User: What surface does the binder cover on this target, a DUF7674 domain-containing protein from Sediminibacterium ginsengisoli?

Target sequence: MRFNHLSIDEVFKLLTQFNSDLNKFFAQYLQQEYSDLEKERLYYLDIAEIGRFIISNIETKTHIFTNFFVQVELILSNCDTDIENLVVVGLFESLQNSSSGKVDYHTYFDKWLLPVSKDKWNRLIDQWEGQKLTRD

Starting minibinder: MEEEKKRIAEKIVERFLRQLELSLRSNKPANKEIIERYLEKFKEYLEEFVENDEEKELWEEKYEEFKERAEELL

Here is the predicted structure of the unmutated complex.
């Protein structure tokens, strides 16, 4: 009831505005990427850049991860299928791909992933690696 | 080459394809423009990710794979 439908703009605001460095990074990305007024927004590419920023902070700024994953949980708890796909296919896959070789994404993010997010995160892993257990 | 990097490359191709398909489904611009934008982004990703000649060969192979599969969506 509190959110009938999150807009895509609201999703990006929730993901970026809680932290000034992330907000500045993303604003600069958008300015660079969409300075041509004829370009359409490609939200899956845009959200992947947020994922790359998060991974760049694994070594030095993990304190922002608590607030970031709180926003992700809020979004996933109040979204339609299109926004769920944006977060799971766009953001979570980007995080898993970019974290490979740096941390073990099977467990590293467990301390920040909240219940809805953790369920979708693990189902994504199962889709790529272990979903074969439910072949019937 | 590390088997982990091969798995990462496979996941990245499939991620880009899924993202492209979802973008085309909700699409306002012409499909060709969207596909070209994804090809450019994949190429940028390749340039940032590749650290040696062996990895370059792997990623060039994956770029051609992504390009062929993406163009089938026209």
């Amino acid at each position: 009831m509190r959110f009938n439908h999150l807009s895509i703009d609201e999703v990006f605001k929730l993901l970026t505005q809680f932290n000034s460095d992330l907000n500045k990074f993303f604003a600069q990305y958008l300015q660079q990427e969409y300075s041509d007024l004829e370009k359409e927004r490609l939200y899956y590419l845009d959200i992947a850049e947020i994922g790359r920023f998060i991974i760049s902070n694994i070594e030095t700024k993990t304190h922002i991860f608590t607030n970031f994953f709180v926003q992700v949980e809020l979004i996933l708890s109040n979204c339609d299928t299109d926004i769920e796909n944006l977060v799971v296919v766009g953001l979570f896959e980007s995080l898993q791909n970019s974290s490979s070789g740096k941390v073990d994404y099977h467990t590293y993010f467990d301390k920040w992933l909240l219940p809805v997010s953790k369920d979708k995160w693990n189902r994504l892993i199962d889709q790529w690696e272990g979903q074969k257990l439910t072949r019937d | 080459m590390e088997e982990e990097k091969k798995r990462i490359a496979e996941k990245i191709v499939e991620r880009f394809l899924r993202q492209l398909e979802l973008s085309l489904r909700s699409n306002k611009p012409a499909n060709k423009e969207i596909i070209e934008r994804y090809l450019e982004k994949f190429k940028e990703y390749l340039e940032e990710f590749v650290e040696n000649d062996e990895e370059k060969e792997l990623w060039e192979e994956k770029y051609e794979e992504f390009k062929e599969r993406a163009e089938e969506l026209l």

Expert: It covers a mostly helical surface with hydrophobic patches among charged side chains. The binder's first helix runs past the target's Y44, V89, E93, N97 and W128, while its second lies against the target's E33, L42, L45 and R52. Every structure and binding outcome here is computed, and none is measured. Each variant is built on and compared with the incumbent, the best design so far.

User: What does S23T do in the binder's first helix?

Expert: Predicted affinity rises, and this variant becomes the incumbent. Serine only grazes the target's Y44, whereas threonine also brushes L42, so its extra methyl group may fill a little hydrophobic space. Elsewhere, binder R18 gains contact with target W128, and binder K41 switches its salt bridge from target E33 to E49.

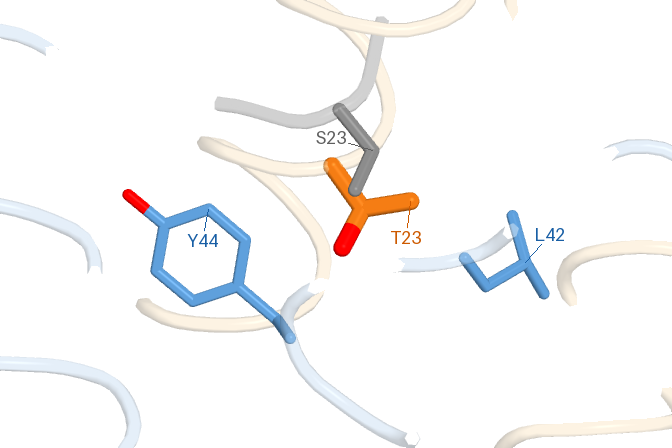
S23T near target L42 and Y44, with the old side chain in gray, the new one in orange and target residues in blue. Here and below, any dashes link polar atoms that lie close in one sampled model; the text follows the consensus of the predictions, so the two can differ.

User: And R37W, in the second helix?

Expert: The predicted effect is negative, so R37 stays. Tryptophan still rests against the target's K39 and L42, but gives up arginine's salt bridge to E33 and hydrogen bond to the E40 backbone. Those polar links seem to outweigh the drawback of a positive charge near K39.

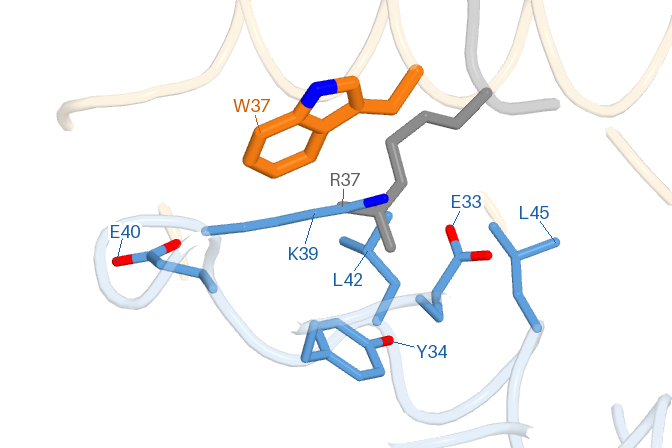
R37W with target E33, Y34, K39, E40, L42 and L45.

User: How does K41R+W59Y fare?

Expert: The pair is computed to be favorable, and both replacements join the incumbent. Lysine at binder position 41 touches the target's L45 and pairs with E49. Arginine's broader charged group bridges E33 as well and hydrogen bonds to Y29 and the L45 backbone. Position 59, in the third helix, has no lasting target contact either way. Arginine is the likelier cause, though this variant cannot separate them.

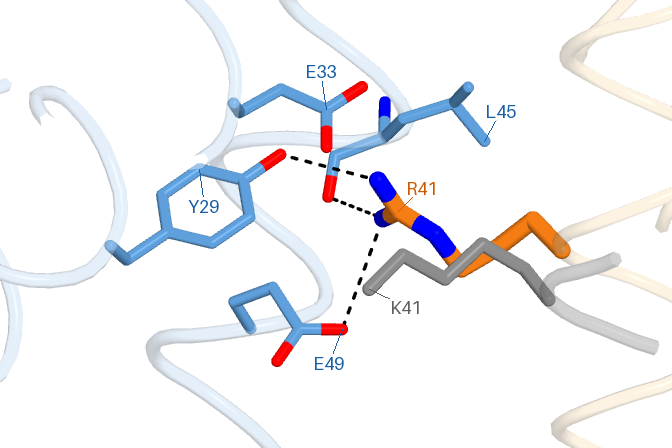
K41R with target Y29, E33, L45 and E49.

User: What about S26T+R37Y?

Expert: Predicted affinity falls sharply, and neither is kept. Binder position 26, in the first helix, stays clear of the target. Tyrosine at 37 retains contact with the target's K39 and L42 but loses the links to E33, Y34 and the E40 backbone. That echoes R37W and suggests a ring is a poor substitute here, although S26T may share the blame.

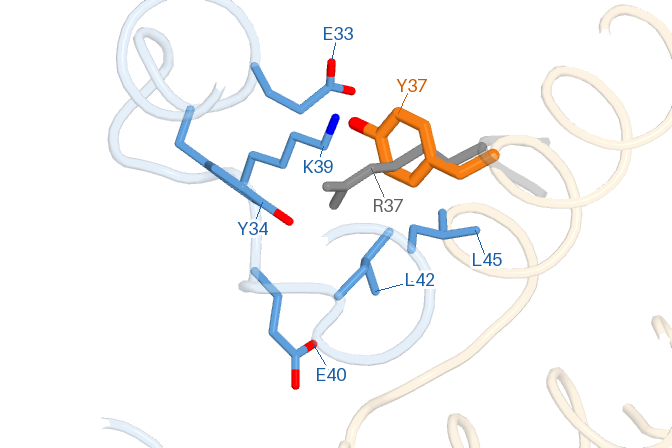
R37Y with target E33, Y34, K39, E40, L42 and L45.

User: What happens with E10Q, in the first helix?

Expert: Predicted affinity is essentially unchanged, and the incumbent stands. Neither side chain makes a persistent contact with the target. Binder R15 and R18 lose hydrogen bonds to target Q96 and Q127, respectively, at no evident net cost.

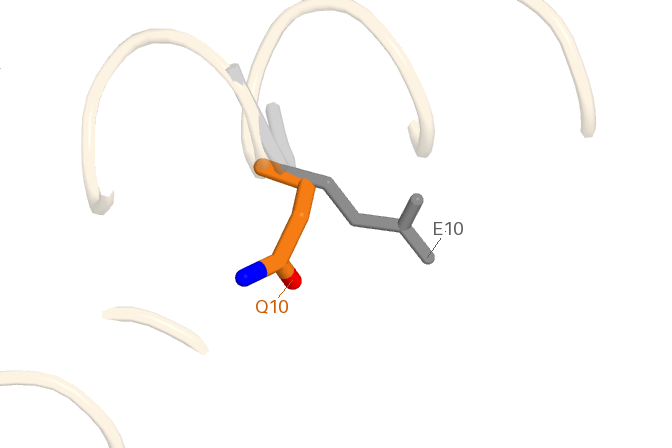
E10Q, with no target residue close enough to be drawn.

User: And R15E+I34M?

Expert: The predicted effect is neutral, so neither is adopted. Glutamate at binder position 15 replaces a salt bridge to the target's E93 with a like-charge encounter, but hydrogen bonds to N97 and the S94 backbone. Methionine at 34, in the second helix, touches target L42 just as isoleucine does. Position 15 may be more tolerant than its contacts suggest, or the replacements may offset each other.

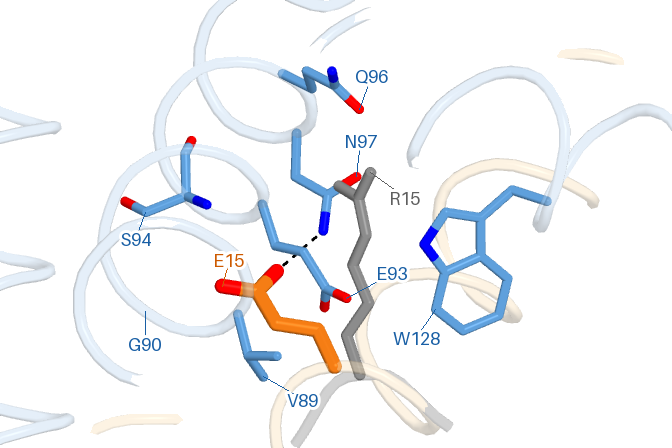
R15E with target V89, G90, E93, S94, Q96, N97 and W128.

User: What does I8M do, early in the first helix?

Expert: Its predicted effect is positive, making this the new incumbent. In the preceding incumbent, isoleucine has no consistent hold on the target, while methionine settles against N97 and S100. A longer, flexible side chain probably reaches a surface that the branched one cannot reliably cover.

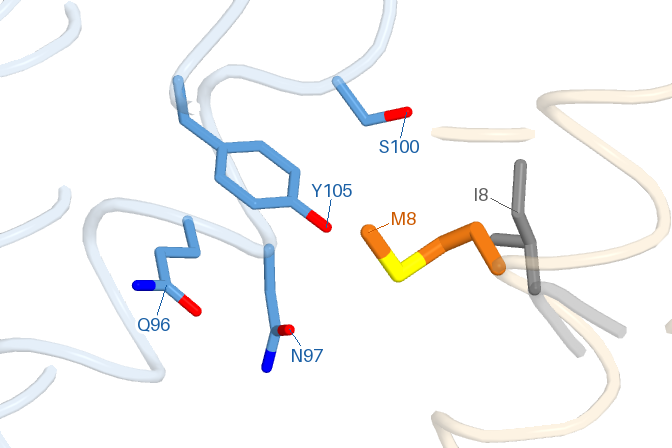
I8M with target Q96, N97, S100 and Y105.

User: How about F16L+K28F?

Expert: This variant is computed to be unfavorable and is set aside. Binder K28, in the loop after the first helix, trades its salt bridge with target E40 for phenylalanine contacts with the target's I8, Y43, Y44, D82 and L86. Position 16 goes from skimming target N97 to skimming L45. The binder also moves on the target, and its K11 loses Y105, W128 and E129. The new hydrophobic contacts may come at the expense of the helix's other end.

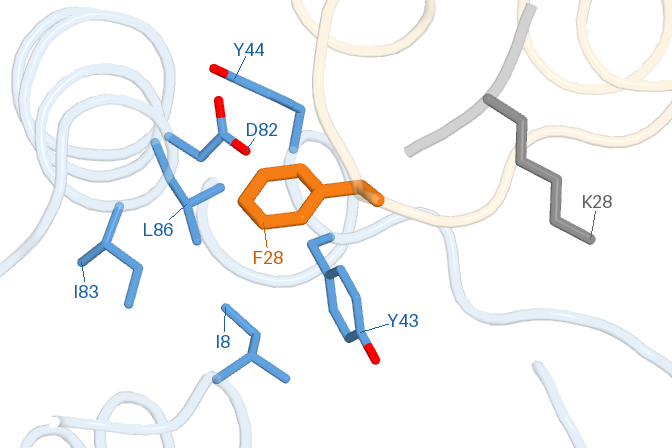
K28F, with the old binder laid onto the new pose, beside target I8, Y43, Y44, D82, I83 and L86.

User: What comes of E14F+L22I, both in the first helix?

Expert: The predicted effect is strongly negative, so both are dropped. Phenylalanine at binder position 14 lies against the target's W128, as glutamate does. Isoleucine at 22 keeps target Y44 but loses V89, and binder R15 lets go of target Q96 and W128. Leucine's shape may suit the Y44 and V89 patch better, but neither replacement is tested alone.

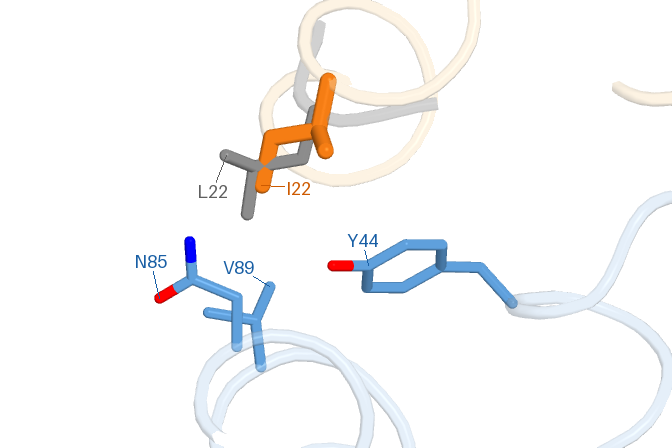
L22I with target Y44, N85 and V89.

User: What if the binder goes back to lysine with R41K?

Expert: Predicted affinity falls, and arginine stays. Lysine keeps the contact with target L45 and the salt bridge to E49, but loses E33, Y29 and the L45 backbone hydrogen bond. Since Y59 is still present, this isolates the value of arginine, which apparently serves more partners than charge alone can.

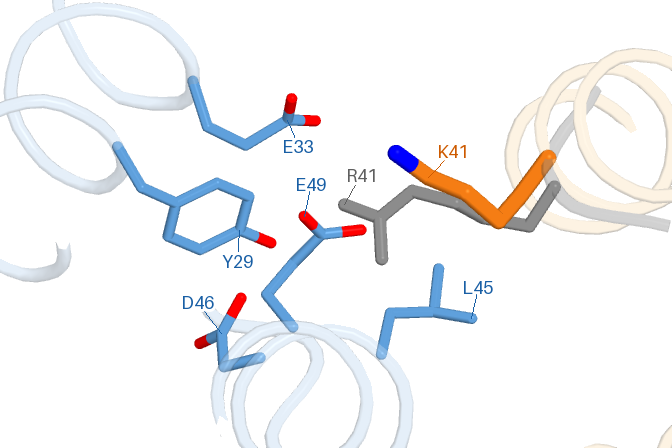
R41K with target Y29, E33, L45, D46 and E49.

User: And Y38V, in the second helix?

Expert: It is computed to be highly unfavorable, and Y38 is retained. Both side chains touch the target's L45, but farther away binder K11 loses target Y105 and E129, and binder I12 loses N97. The large ring may help seat the helices, an inference that the local contact alone does not establish.

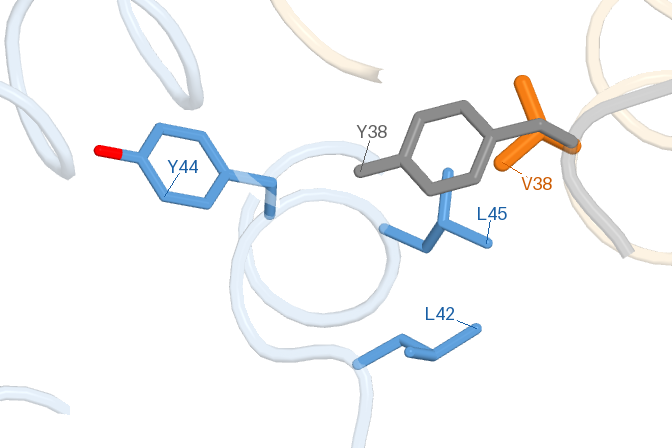
Y38V with target L42, Y44 and L45.

User: What does T23P do?

Expert: Predicted affinity falls steeply, so threonine remains. Proline presses more fully against the target's Y44 but no longer brushes L42. It also lacks the backbone hydrogen that a helix needs for its hydrogen bonding, so distortion of the binder's first helix is a plausible cost.

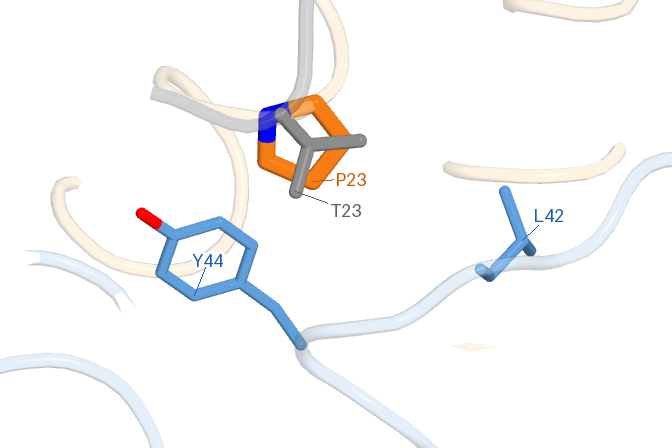
T23P with target L42 and Y44.

User: How does N27Q fare, at the end of the first helix?

Expert: Predicted affinity rises, and Q27 enters the incumbent. Asparagine makes no dependable target contact, whereas glutamine hydrogen bonds to the backbone of the target's R41 and Y43 and leans on Y43. One additional methylene seems to bring the same amide group within reach.

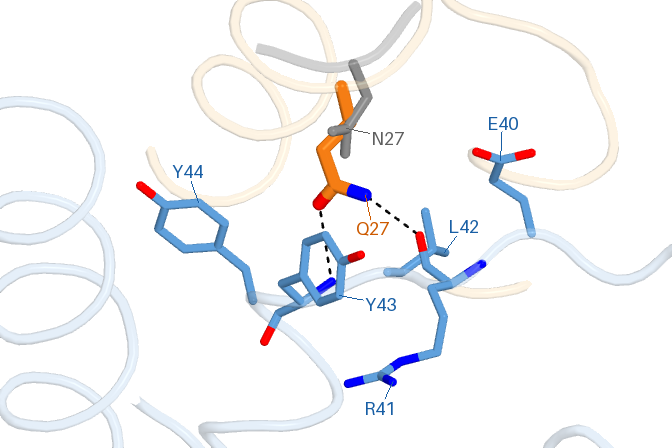
N27Q with target E40, R41, L42, Y43 and Y44.

User: What about E10Q+S26T on this incumbent?

Expert: The predicted effect is negative, and the pair is not kept. Binder position 10 remains off the target, while threonine at 26 adds a glancing contact with target D82 to the existing one with Y44. Binder R15 loses target Q96 and W128, and binder R18 loses its hydrogen bond to Q127. Either replacement could be responsible.

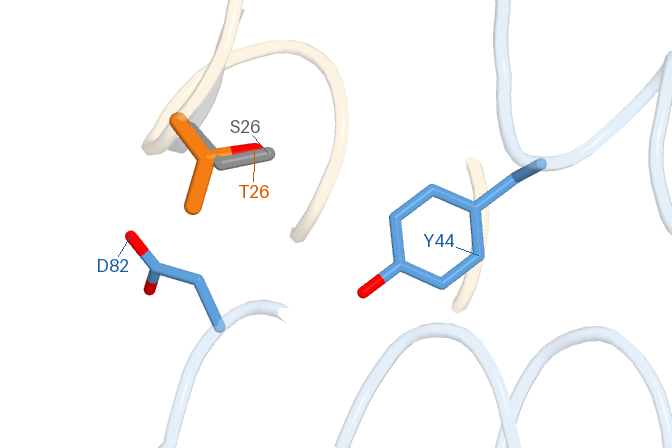
S26T with target Y44 and D82.

User: And E10Q+V50A?

Expert: That combination is computed to be unfavorable, leaving the incumbent in place. Neither position 10 nor position 50, in the loop after the binder's second helix, holds onto the target before or after. The contacts do not explain the decline.

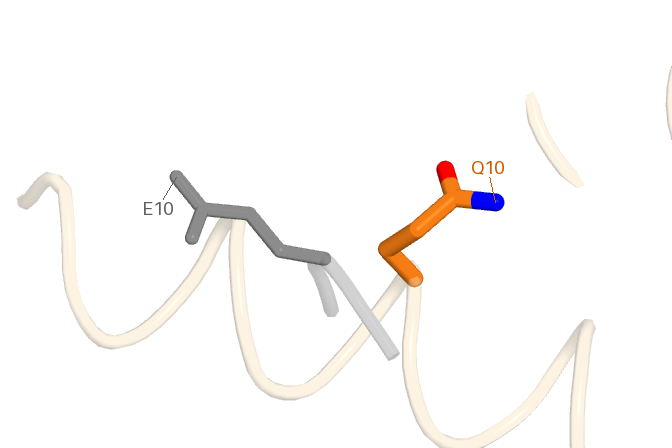
E10Q, with no target residue near enough to be shown.

User: What does E10Q do alone on this incumbent?

Expert: Here predicted affinity falls, so E10 stays. Glutamine gains contact with the target's L133, but binder M8 loses target Y105, and binder R15 loses hydrogen bonds to Q96 and N97. The same replacement is neutral on an earlier incumbent, so its effect seems to depend on context. It could also account for the declines seen when it accompanies S26T or V50A.

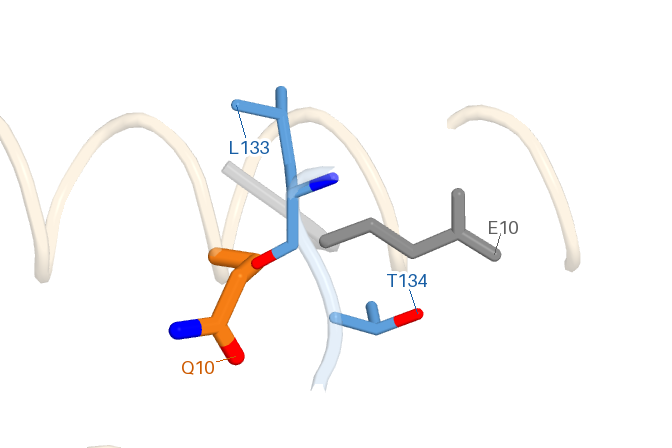
E10Q with target L133 and T134.

User: How about I35V, in the second helix?

Expert: The predicted effect is negative, and isoleucine is kept. Neither residue engages the target, and no other contact changes. Removing a methyl group might loosen the binder's own core, but the interface offers no explanation.

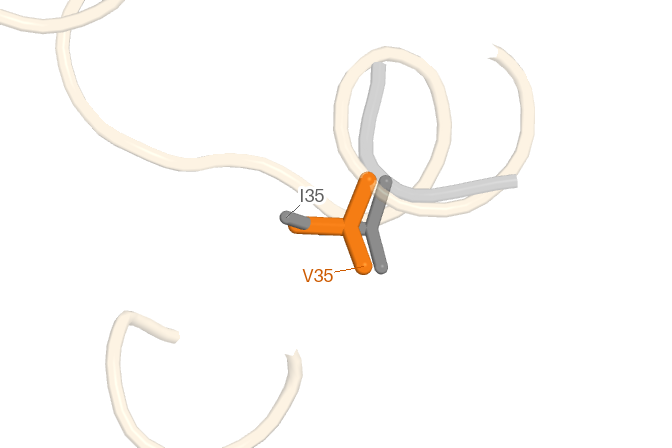
I35V, with no target residue close enough to be drawn.

User: And K11I, in the first helix?

Expert: This replacement is computed to be unfavorable and is not adopted. Isoleucine still touches the target's W128 but cannot make lysine's hydrogen bond to Y105 or salt bridge to E129. Binder M8 also slips off target N97 and S100, suggesting that lysine's charged tip secures this end of the helix.

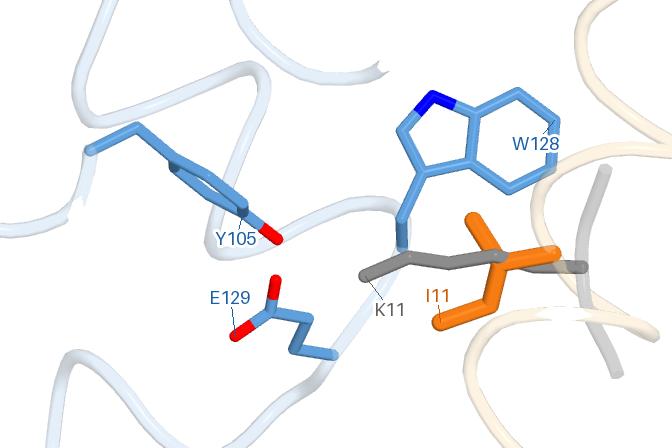
K11I with target Y105, W128 and E129.

User: Which design is best overall?

Expert: It is the incumbent carrying I8M+S23T+N27Q+K41R+W59Y. Its predicted affinity is far above that of the starting design, and its interface is modelled with confidence.

Final sequence: MEEEKKRMAEKIVERFLRQLELTLRSQKPANKEIIERYLERFKEYLEEFVENDEEKELYEEKYEEFKERAEELL

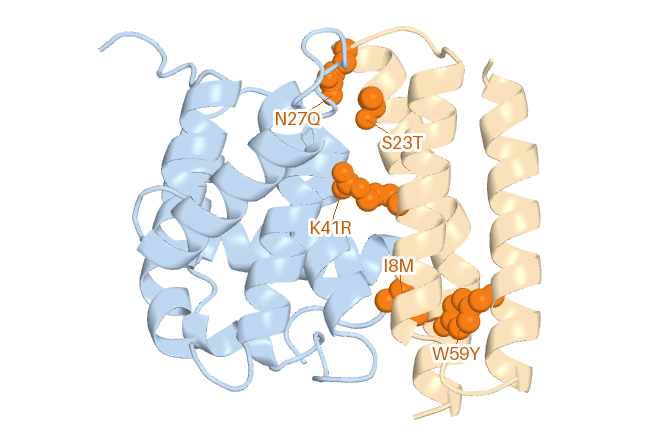
The whole final complex, with the target in pale blue, the binder in pale orange and side chains that differ from the start as orange spheres.

User: What does this target want from a binder?

Expert: The predictions favor long, positively charged side chains at its acidic sites: binder R37 and R41 around target E33 and E49, and binder K11 at target E129 and Y105. They also favor enough reach at the edges, with binder M8 against target N97 and S100, and binder Q27 at the backbone of target R41 and Y43.

Between these, the favored design has a small threonine at 23 beside target L42 and Y44, and a large ring at 38 over target L45. Binder L22 covers target Y44 and V89, while binder R18 and Q19 bond to target E93 and the V89 backbone, respectively, though no variant isolates these positions.

The predictions argue against aromatic rings at binder position 37, lysine at 41, isoleucine at 11, proline at 23, and trimming Y38 or I35 to valine. Even away from the interface, as with E10Q, a replacement that looks harmless in one design can lower predicted affinity in another.